# Designing a minibinder against a bacterial DUF86 protein

The target was a bacterial protein containing a DUF86 domain. The site was a mostly helical surface running from about Arg71 to Glu102, with a loop in the middle and hydrophobic side chains set among charged and polar ones.

Target sequence: MPLEARDPAFLFDMVQVGEKIIGYIKDENFASFIDNDLLKDAVERNLAILGETARKLSKAFKQEHPEIPWRQIIALRNVLIHEYEIINEEEICEIITRQLPELLPLLEQFMPPIPSDIDV

Starting minibinder, 78 residues: QSLLRRVREARKVFDAHSKNHESARRDPGSSRQDVTTAFWNTILAQSALLKLERKARGGDDDDDADDLLAAAAELLDQ

Predicted starting complex, target first:
Amino acid sequence: MPLEARDPAFLFDMVQVGEKIIGYIKDENFASFIDNDLLKDAVERNLAILGETARKLSKAFKQEHPEIPWRQIIALRNVLIHEYEIINEEEICEIITRQLPELLPLLEQFMPPIPSDIDV
Amino acid sequence: QSLLRRVREARKVFDAHSKNHESARRDPGSSRQDVTTAFWNTILAQSALLKLERKARGGDDDDDADDLLAAAAELLDQ
Repeated sequence: MPLEARDPAFLFDMVQVGEKIIGYIKDENFASFIDNDLLKDAVERNLAILGETARKLSKAFKQEHPEIPWRQIIALRNVLIHEYEIINEEEICEIITRQLPELLPLLEQFMPPIPSDIDV
Repeated sequence: QSLLRRVREARKVFDAHSKNHESARRDPGSSRQDVTTAFWNTILAQSALLKLERKARGGDDDDDADDLLAAAAELLDQ
């Protein structure tokens, strides 16, 4: 139960990180992205955070929503964190330009409305 | 040895998913969802391969590499 109580916070974090990445690249194309090492590092780090946050979501929630490729998203962290492999820049571009914009609306529909604050 | 056999299997699974993704990208009959699924399955297979290769080089051991390989291999049966 405590892990399910934390799911909304993890979903919020995933959306925030995803929107941050989209903001970073909104005026970029493939050529400008691959020539910008600082931007690539920022995107890769935030993608790794996305995967780690998805790992923290409860198994029950992920099993209820198989339309989202949870295992694959979690596995992205393993690809990005291991510096011994040169990540394919085309793979990153596919994620940030196509896959991530499609993922965020799905996650947003599971976020509860902001509850009213109650001073008690 | 068993580990090298598993690395070879993981590479074959990754190559198969990569080919499926490339085929889906080139086929005008493929839906956007088909291409998306093939892409993410390739990422899963790549993760399994990288973990097993690190293990073969004497690197740190994560317990989930075989689970990732099994999951990626199962997805080829679709």

The binder presented mainly its second helix to this surface. All structures and binding outcomes here were predicted, with no experimental affinity measurements behind them.

## The binder's second helix and its flanks

The first mutant was K12R+H21F+R25K+S47D, under which interaction with the target was predicted to be favoured. The binder's His21 had made no steady contact, whereas Phe21 packed against the target's Glu94. Asp47 kept the serine's contact with target Ala75 and hydrogen bond to target Asn78, and added packing against that asparagine. Arg12 stayed clear and Lys25 only grazed the target. No single substitution could be credited, and all four entered the working design.

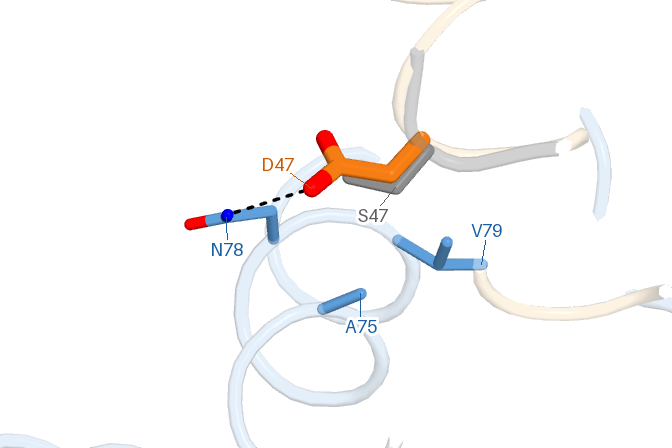
S47D beside target Ala75, Asn78 and Val79, with the old side chain in gray, the new one in orange and target residues in blue. Each close-up shows one of several predicted models, with close polar atoms joined by dashes; a bond that most other predictions lack is treated as absent in the text.

F21G+W40H engaged the target far less strongly than the working design in the prediction, and no reliable pose emerged. The binder's Trp40 had lain across target Pro69, Gln72, Ile73, Leu76 and Gln99, hydrogen bonding to the last. Histidine offers a much smaller ring, and glycine both removes Phe21's packing and tends to weaken a helix, so either could have been responsible.

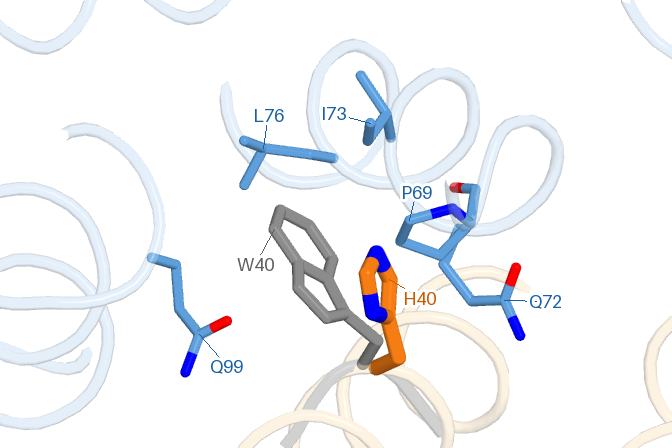
W40H laid onto the earlier design's pose, with target Pro69, Gln72, Ile73, Leu76 and Gln99.

The modelled complex suggested that F39M+L50K greatly loosened binding, again leaving the pose uncertain. The binder's Phe39 had packed against target Glu91, Glu94, Ile95 and Gln99, and its Leu50 against target Val79. Trading a flat ring for a flexible chain and putting charge beside a valine were both plausible costs.

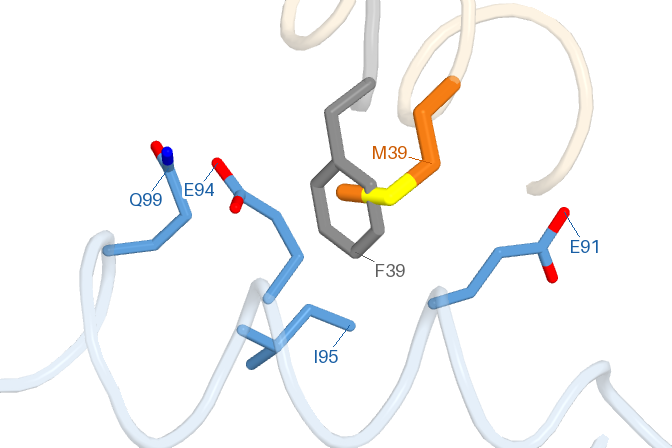
F39M near target Glu91, Glu94, Ile95 and Gln99.

Under E22Q+R32H+I43T+R54F, the predicted interaction was strongly disfavoured, with no dependable placement of the binder. Its Glu22 had made no steady contact, but Arg32 had formed a salt bridge with target Glu102, Ile43 had packed on target Ala75, Leu76 and Glu91, and Arg54 had hydrogen bonded to target His82. With all these disturbed together, the cause could not be narrowed down.

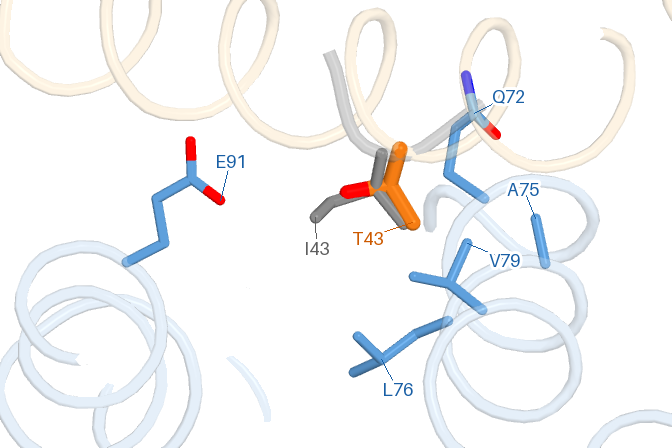
I43T among target Gln72, Ala75, Leu76, Val79 and Glu91.

R32T+D47Q was also predicted to engage the target much less strongly. The binder's short Thr32 scarcely reached target Glu102, and the salt bridge was gone. The longer Gln47 kept target Ala75 but lost Asn78, while binder Ile43 came away from target Ala75 and Leu76. Polar contacts and hydrophobic packing had thus suffered together.

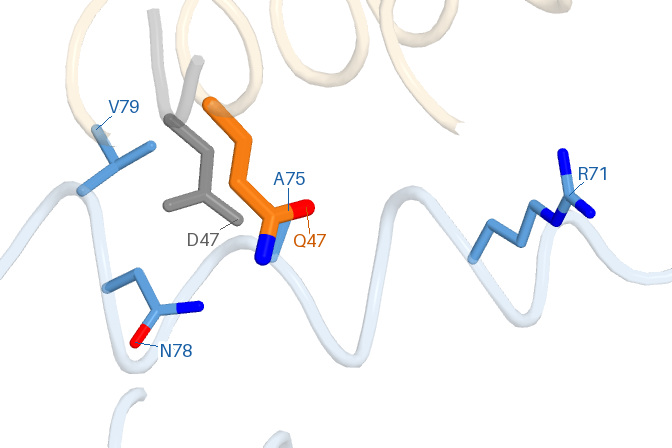
D47Q beside target Arg71, Ala75, Asn78 and Val79.

For I43K+A71K, the model suggested far looser binding and gave no trustworthy pose. Lysine at binder position 43 would bring a charge against the target's nonpolar Ala75 and Leu76. The binder's Ala71, on its third helix, had just brushed the target's own Arg71, which a lysine might repel.

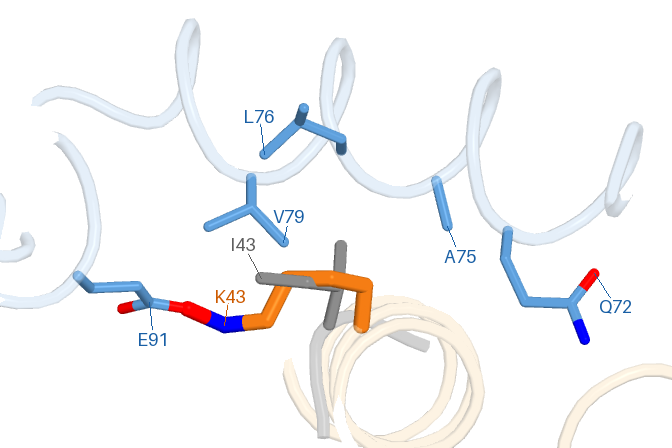
I43K among target Gln72, Ala75, Leu76, Val79 and Glu91.

Under R32K+W40V, the computed interaction was heavily disfavoured. Of the tryptophan's partners on the target, Val40 retained only Gln72. Lys32 kept its charge but lost the bridge to target Glu102 and merely grazed Glu94. The binder shifted, and its Thr36 gave up a hydrogen bond to target Gln99. Valine could not replace the tryptophan's bond to that glutamine either.

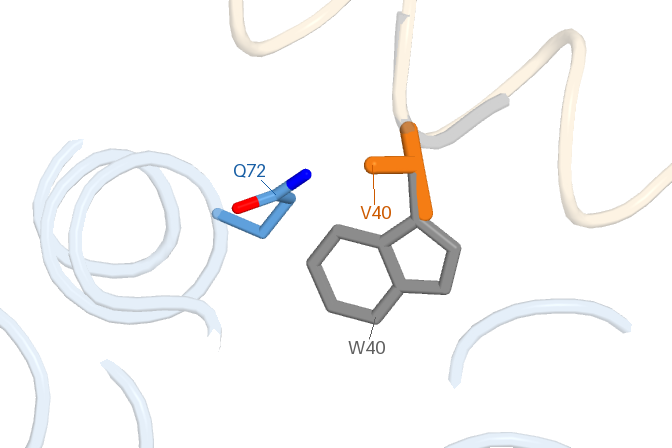
W40V beside target Gln72, with the old binder laid onto the new pose.

## Around the target's loop and helical faces

P28G+Q46K was predicted to engage the target more strongly than the working design. Binder position 28, in a loop, made no steady contact as either residue. Lys46 preserved the glutamine's packing on target Val79 and added a hydrogen bond to the backbone of target Ile86 and a salt bridge with Glu91. Lysine's nonpolar stem and charged tip suited this mixed surface, making it the likelier contributor, though it was not tested alone. Both substitutions were kept.

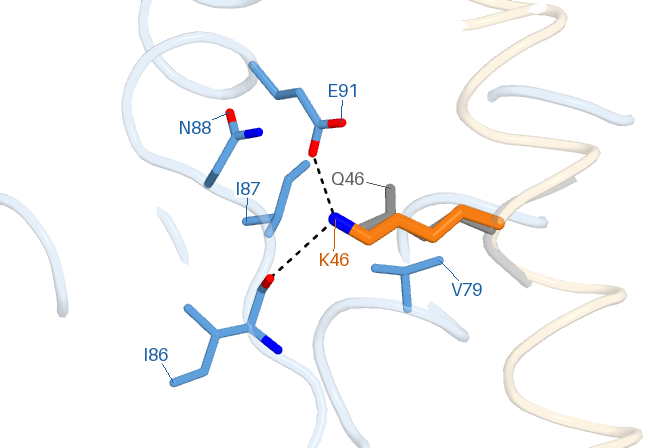
Q46K with target Val79, Ile86, Ile87, Asn88 and Glu91.

The modelled complex suggested that L68V tightened binding. Leucine and valine at this position in the binder's third helix both only skimmed target Arg71, so the contacts did not explain the gain. Val68 joined the working design.

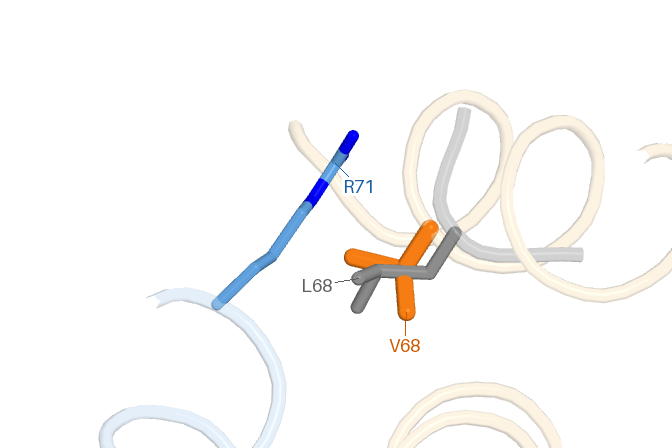
L68V near target Arg71.

Under D47H+A71W, interaction was expected to be strongly disfavoured. Yet the binder's His47 retained the aspartate's contacts with target Ala75 and Asn78, hydrogen bond included, and its Trp71 packed on target Arg71 more fully than alanine had. Added bulk or lost negative charge may have mattered, but the contacts showed no clear cause.

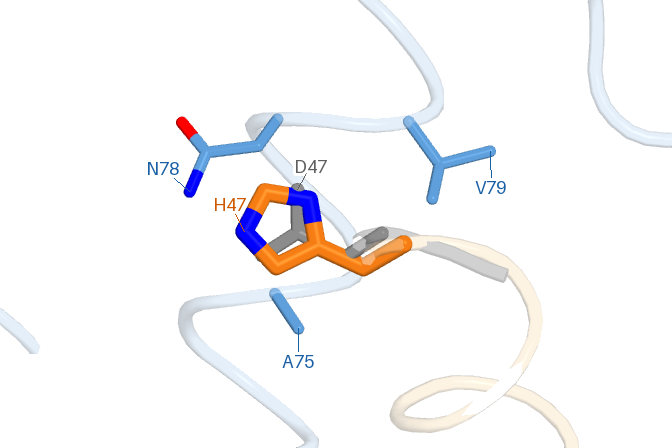
D47H beside target Ala75, Asn78 and Val79.

W40Y+K46R+L50F+R54K engaged the target less strongly than the working design in the model. Tyr40 still hydrogen bonded to target Gln99 but packed on Gln72 and Ile95, leaving the rest of the tryptophan's patch. Arg46 paired with target Glu83 in place of Glu91, and Phe50 moved from target Val79 and Glu83 to His82, which Lys54 no longer held. In the shifted pose, binder Arg32 lost its salt bridge and Thr36 its bond to target Gln99, losses the new packing apparently did not offset.

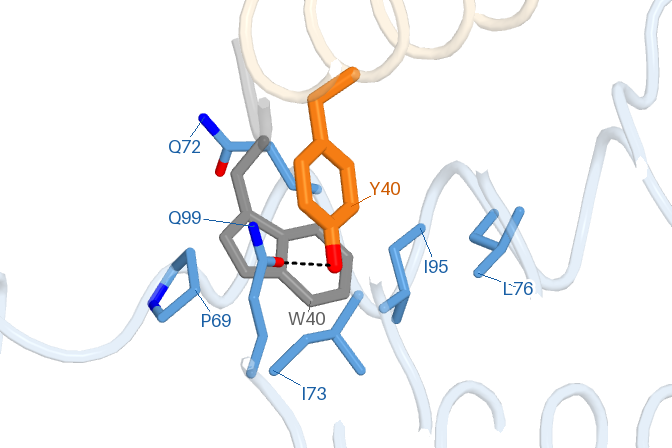
W40Y with target Pro69, Gln72, Ile73, Leu76, Ile95 and Gln99.

## The region around target Gln99

Modelling suggested that T36S+W40Q tightened binding relative to the working design. Gln40 gave up the tryptophan's broad packing and rested on target Ile95, keeping the hydrogen bond to Gln99. Ser36 also bonded to target Gln99, though it lost the threonine's bond to Glu102. The binder settled differently, with Phe21 against target Asn88 and Glu91, and Arg32 bridging to target Glu91 instead of Glu102. The smaller side chains may have allowed a better overall seating while preserving both bonds to target Gln99. The pair was carried forward.

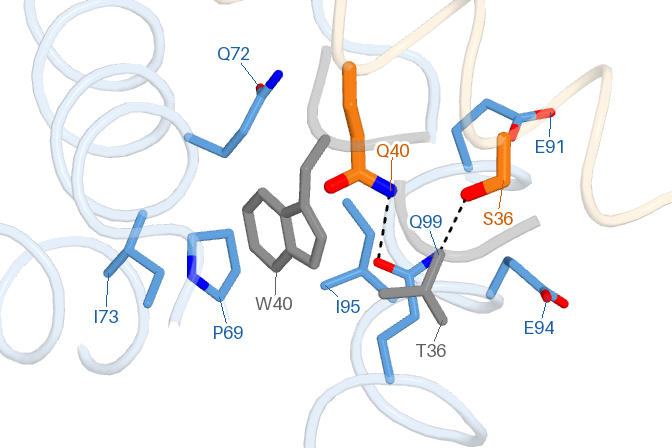
W40Q and T36S with target Pro69, Gln72, Ile73, Glu91, Glu94, Ile95 and Gln99.

Under S36A, the predicted interaction was sharply disfavoured. Without the hydroxyl, binder position 36 lost its hydrogen bond to target Gln99 and made only glancing contacts, and the bridge from binder Arg32 to target Glu91 disappeared too. This lone substitution implied that the hydroxyl helped hold this end of the helix in place.

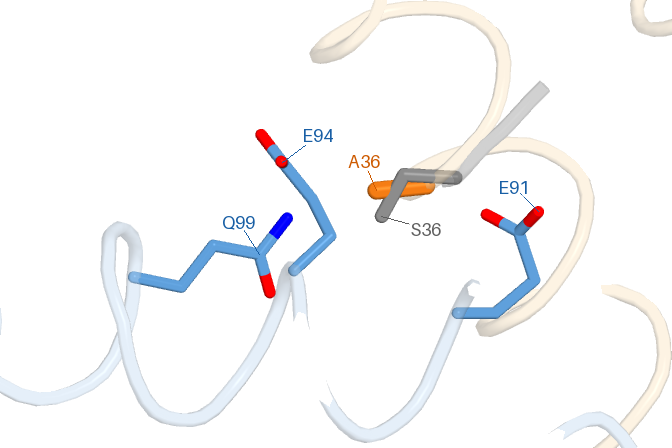
S36A near target Glu91, Glu94 and Gln99.

K19S+R32S+Q40W+D47S was computed to engage the target less strongly than the working design. Trp40 recovered its old patch and the pose shifted, returning binder Phe21 to target Glu94. Ser32 offered a hydrogen bond to target Glu102 where arginine had made salt bridges with Glu91 and Glu94. Ser47 kept the bond to target Asn78 but not the packing, and position 19 stayed out of contact. Restoring the large ring was evidently insufficient in this company.

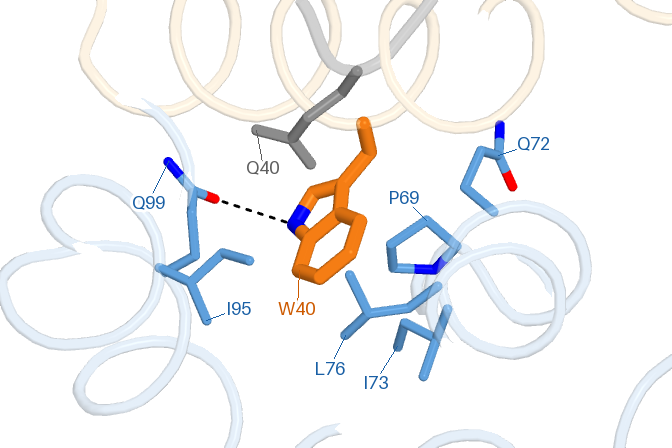
Q40W with target Pro69, Gln72, Ile73, Leu76, Ile95 and Gln99.

## Along the target's Gln72 to Val79 helix

The model suggested that L75Y loosened binding a great deal. Like the leucine, Tyr75 on the binder's third helix hardly met target Gln72. The contacts offered no explanation, although a bulkier ring might have disturbed the binder's own packing.

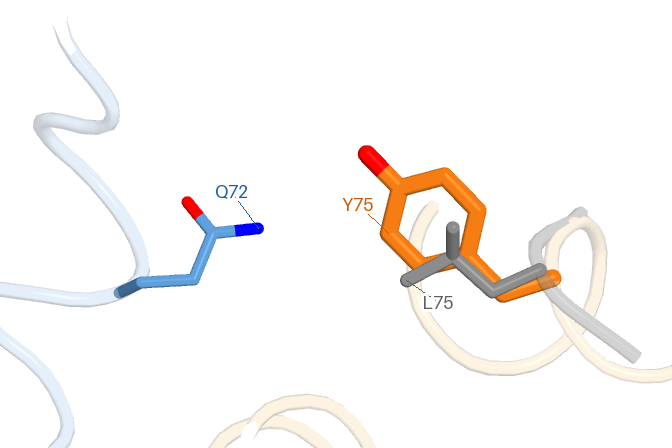
L75Y near target Gln72.

Under I43M, interaction was predicted to be greatly disfavoured. The binder's Ile43 had nestled among target Ala75, Leu76, Val79 and Ile86, and methionine retained only Val79. Binder Phe21 also left target Asn88, although binder Arg54 gained a hydrogen bond to target His82. Hydrophobicity alone seemed insufficient here, and isoleucine's compact, branched shape probably mattered.

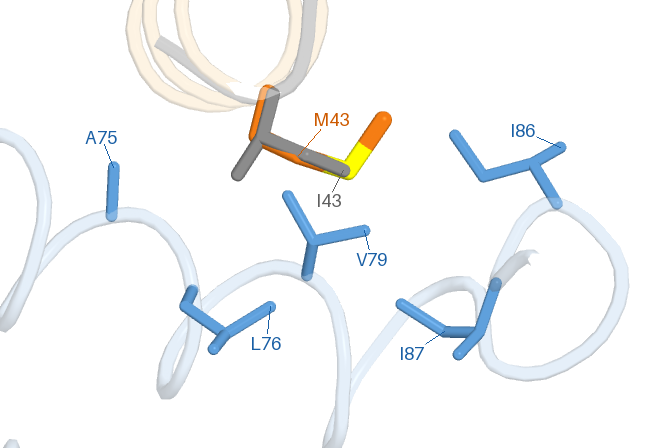
I43M among target Ala75, Leu76, Val79, Ile86 and Ile87.

S36P+D47N was expected to engage the target far less strongly, and its pose was unresolved. Proline removed the hydroxyl that had bonded to target Gln99 and could distort the binder's helix. Asparagine kept the aspartate's size beside target Ala75 and Asn78 but not its charge, and its share of the loss was unknown.

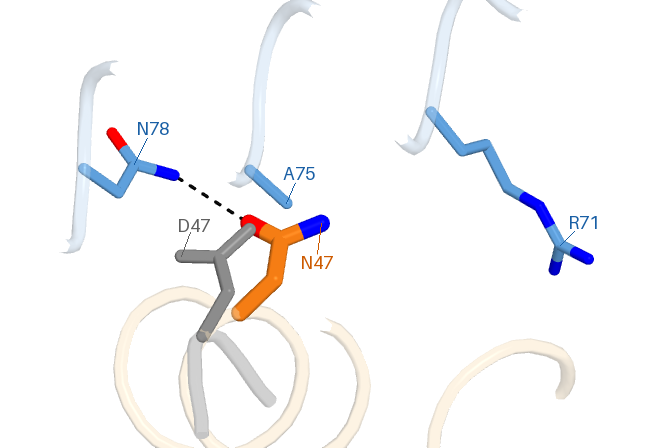
D47N beside target Arg71, Ala75 and Asn78.

## The interface as a whole

The best design was the working design reached with T36S+W40Q, carrying K12R+H21F+R25K+P28G+T36S+W40Q+Q46K+S47D+L68V in all. It was predicted to bind far better than the starting binder, through a confidently modelled interface.

Final sequence: QSLLRRVREARRVFDAHSKNFESAKRDGGSSRQDVSTAFQNTILAKDALLKLERKARGGDDDDDADDVLAAAAELLDQ

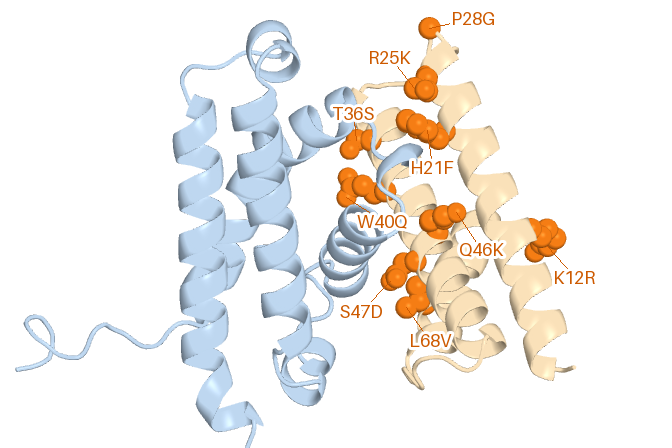
The whole final complex, with the target in pale blue, the binder in pale orange and side chains that differ from the start as orange spheres.

For this target, the predictions favoured a binder helix with a hydrophobic centre and well-placed polar groups on either side. Single substitutions gave the firmest evidence for Ile43, packed among target Ala75, Leu76, Val79 and Ile86, and for a hydroxyl at binder position 36, bonded to target Gln99. They also favoured valine at binder position 68 and leucine over tyrosine at 75, for reasons the contacts left open.

The other preferences rested on combined substitutions. Alongside Ser36, the models favoured Gln40 as another partner for target Gln99. They favoured aromatic rings at binder positions 21 and 39, against target Asn88 and Glu91, with Phe39 also reaching Ile87 and Ile95. Positive charge suited the target's acidic residues, with binder Arg32 facing Glu91 and Glu94, and Lys46 lying over Val79 to reach Glu83 in the final pose. Binder Asp47 supplied a short hydrogen-bonding partner for target Asn78.

The predictions argued against removing the hydroxyl at binder position 36, replacing Ile43 even with another hydrophobic residue, or enlarging Leu75 to tyrosine. Less directly, they discouraged replacing Arg32 or putting larger side chains at binder positions 47 and 71.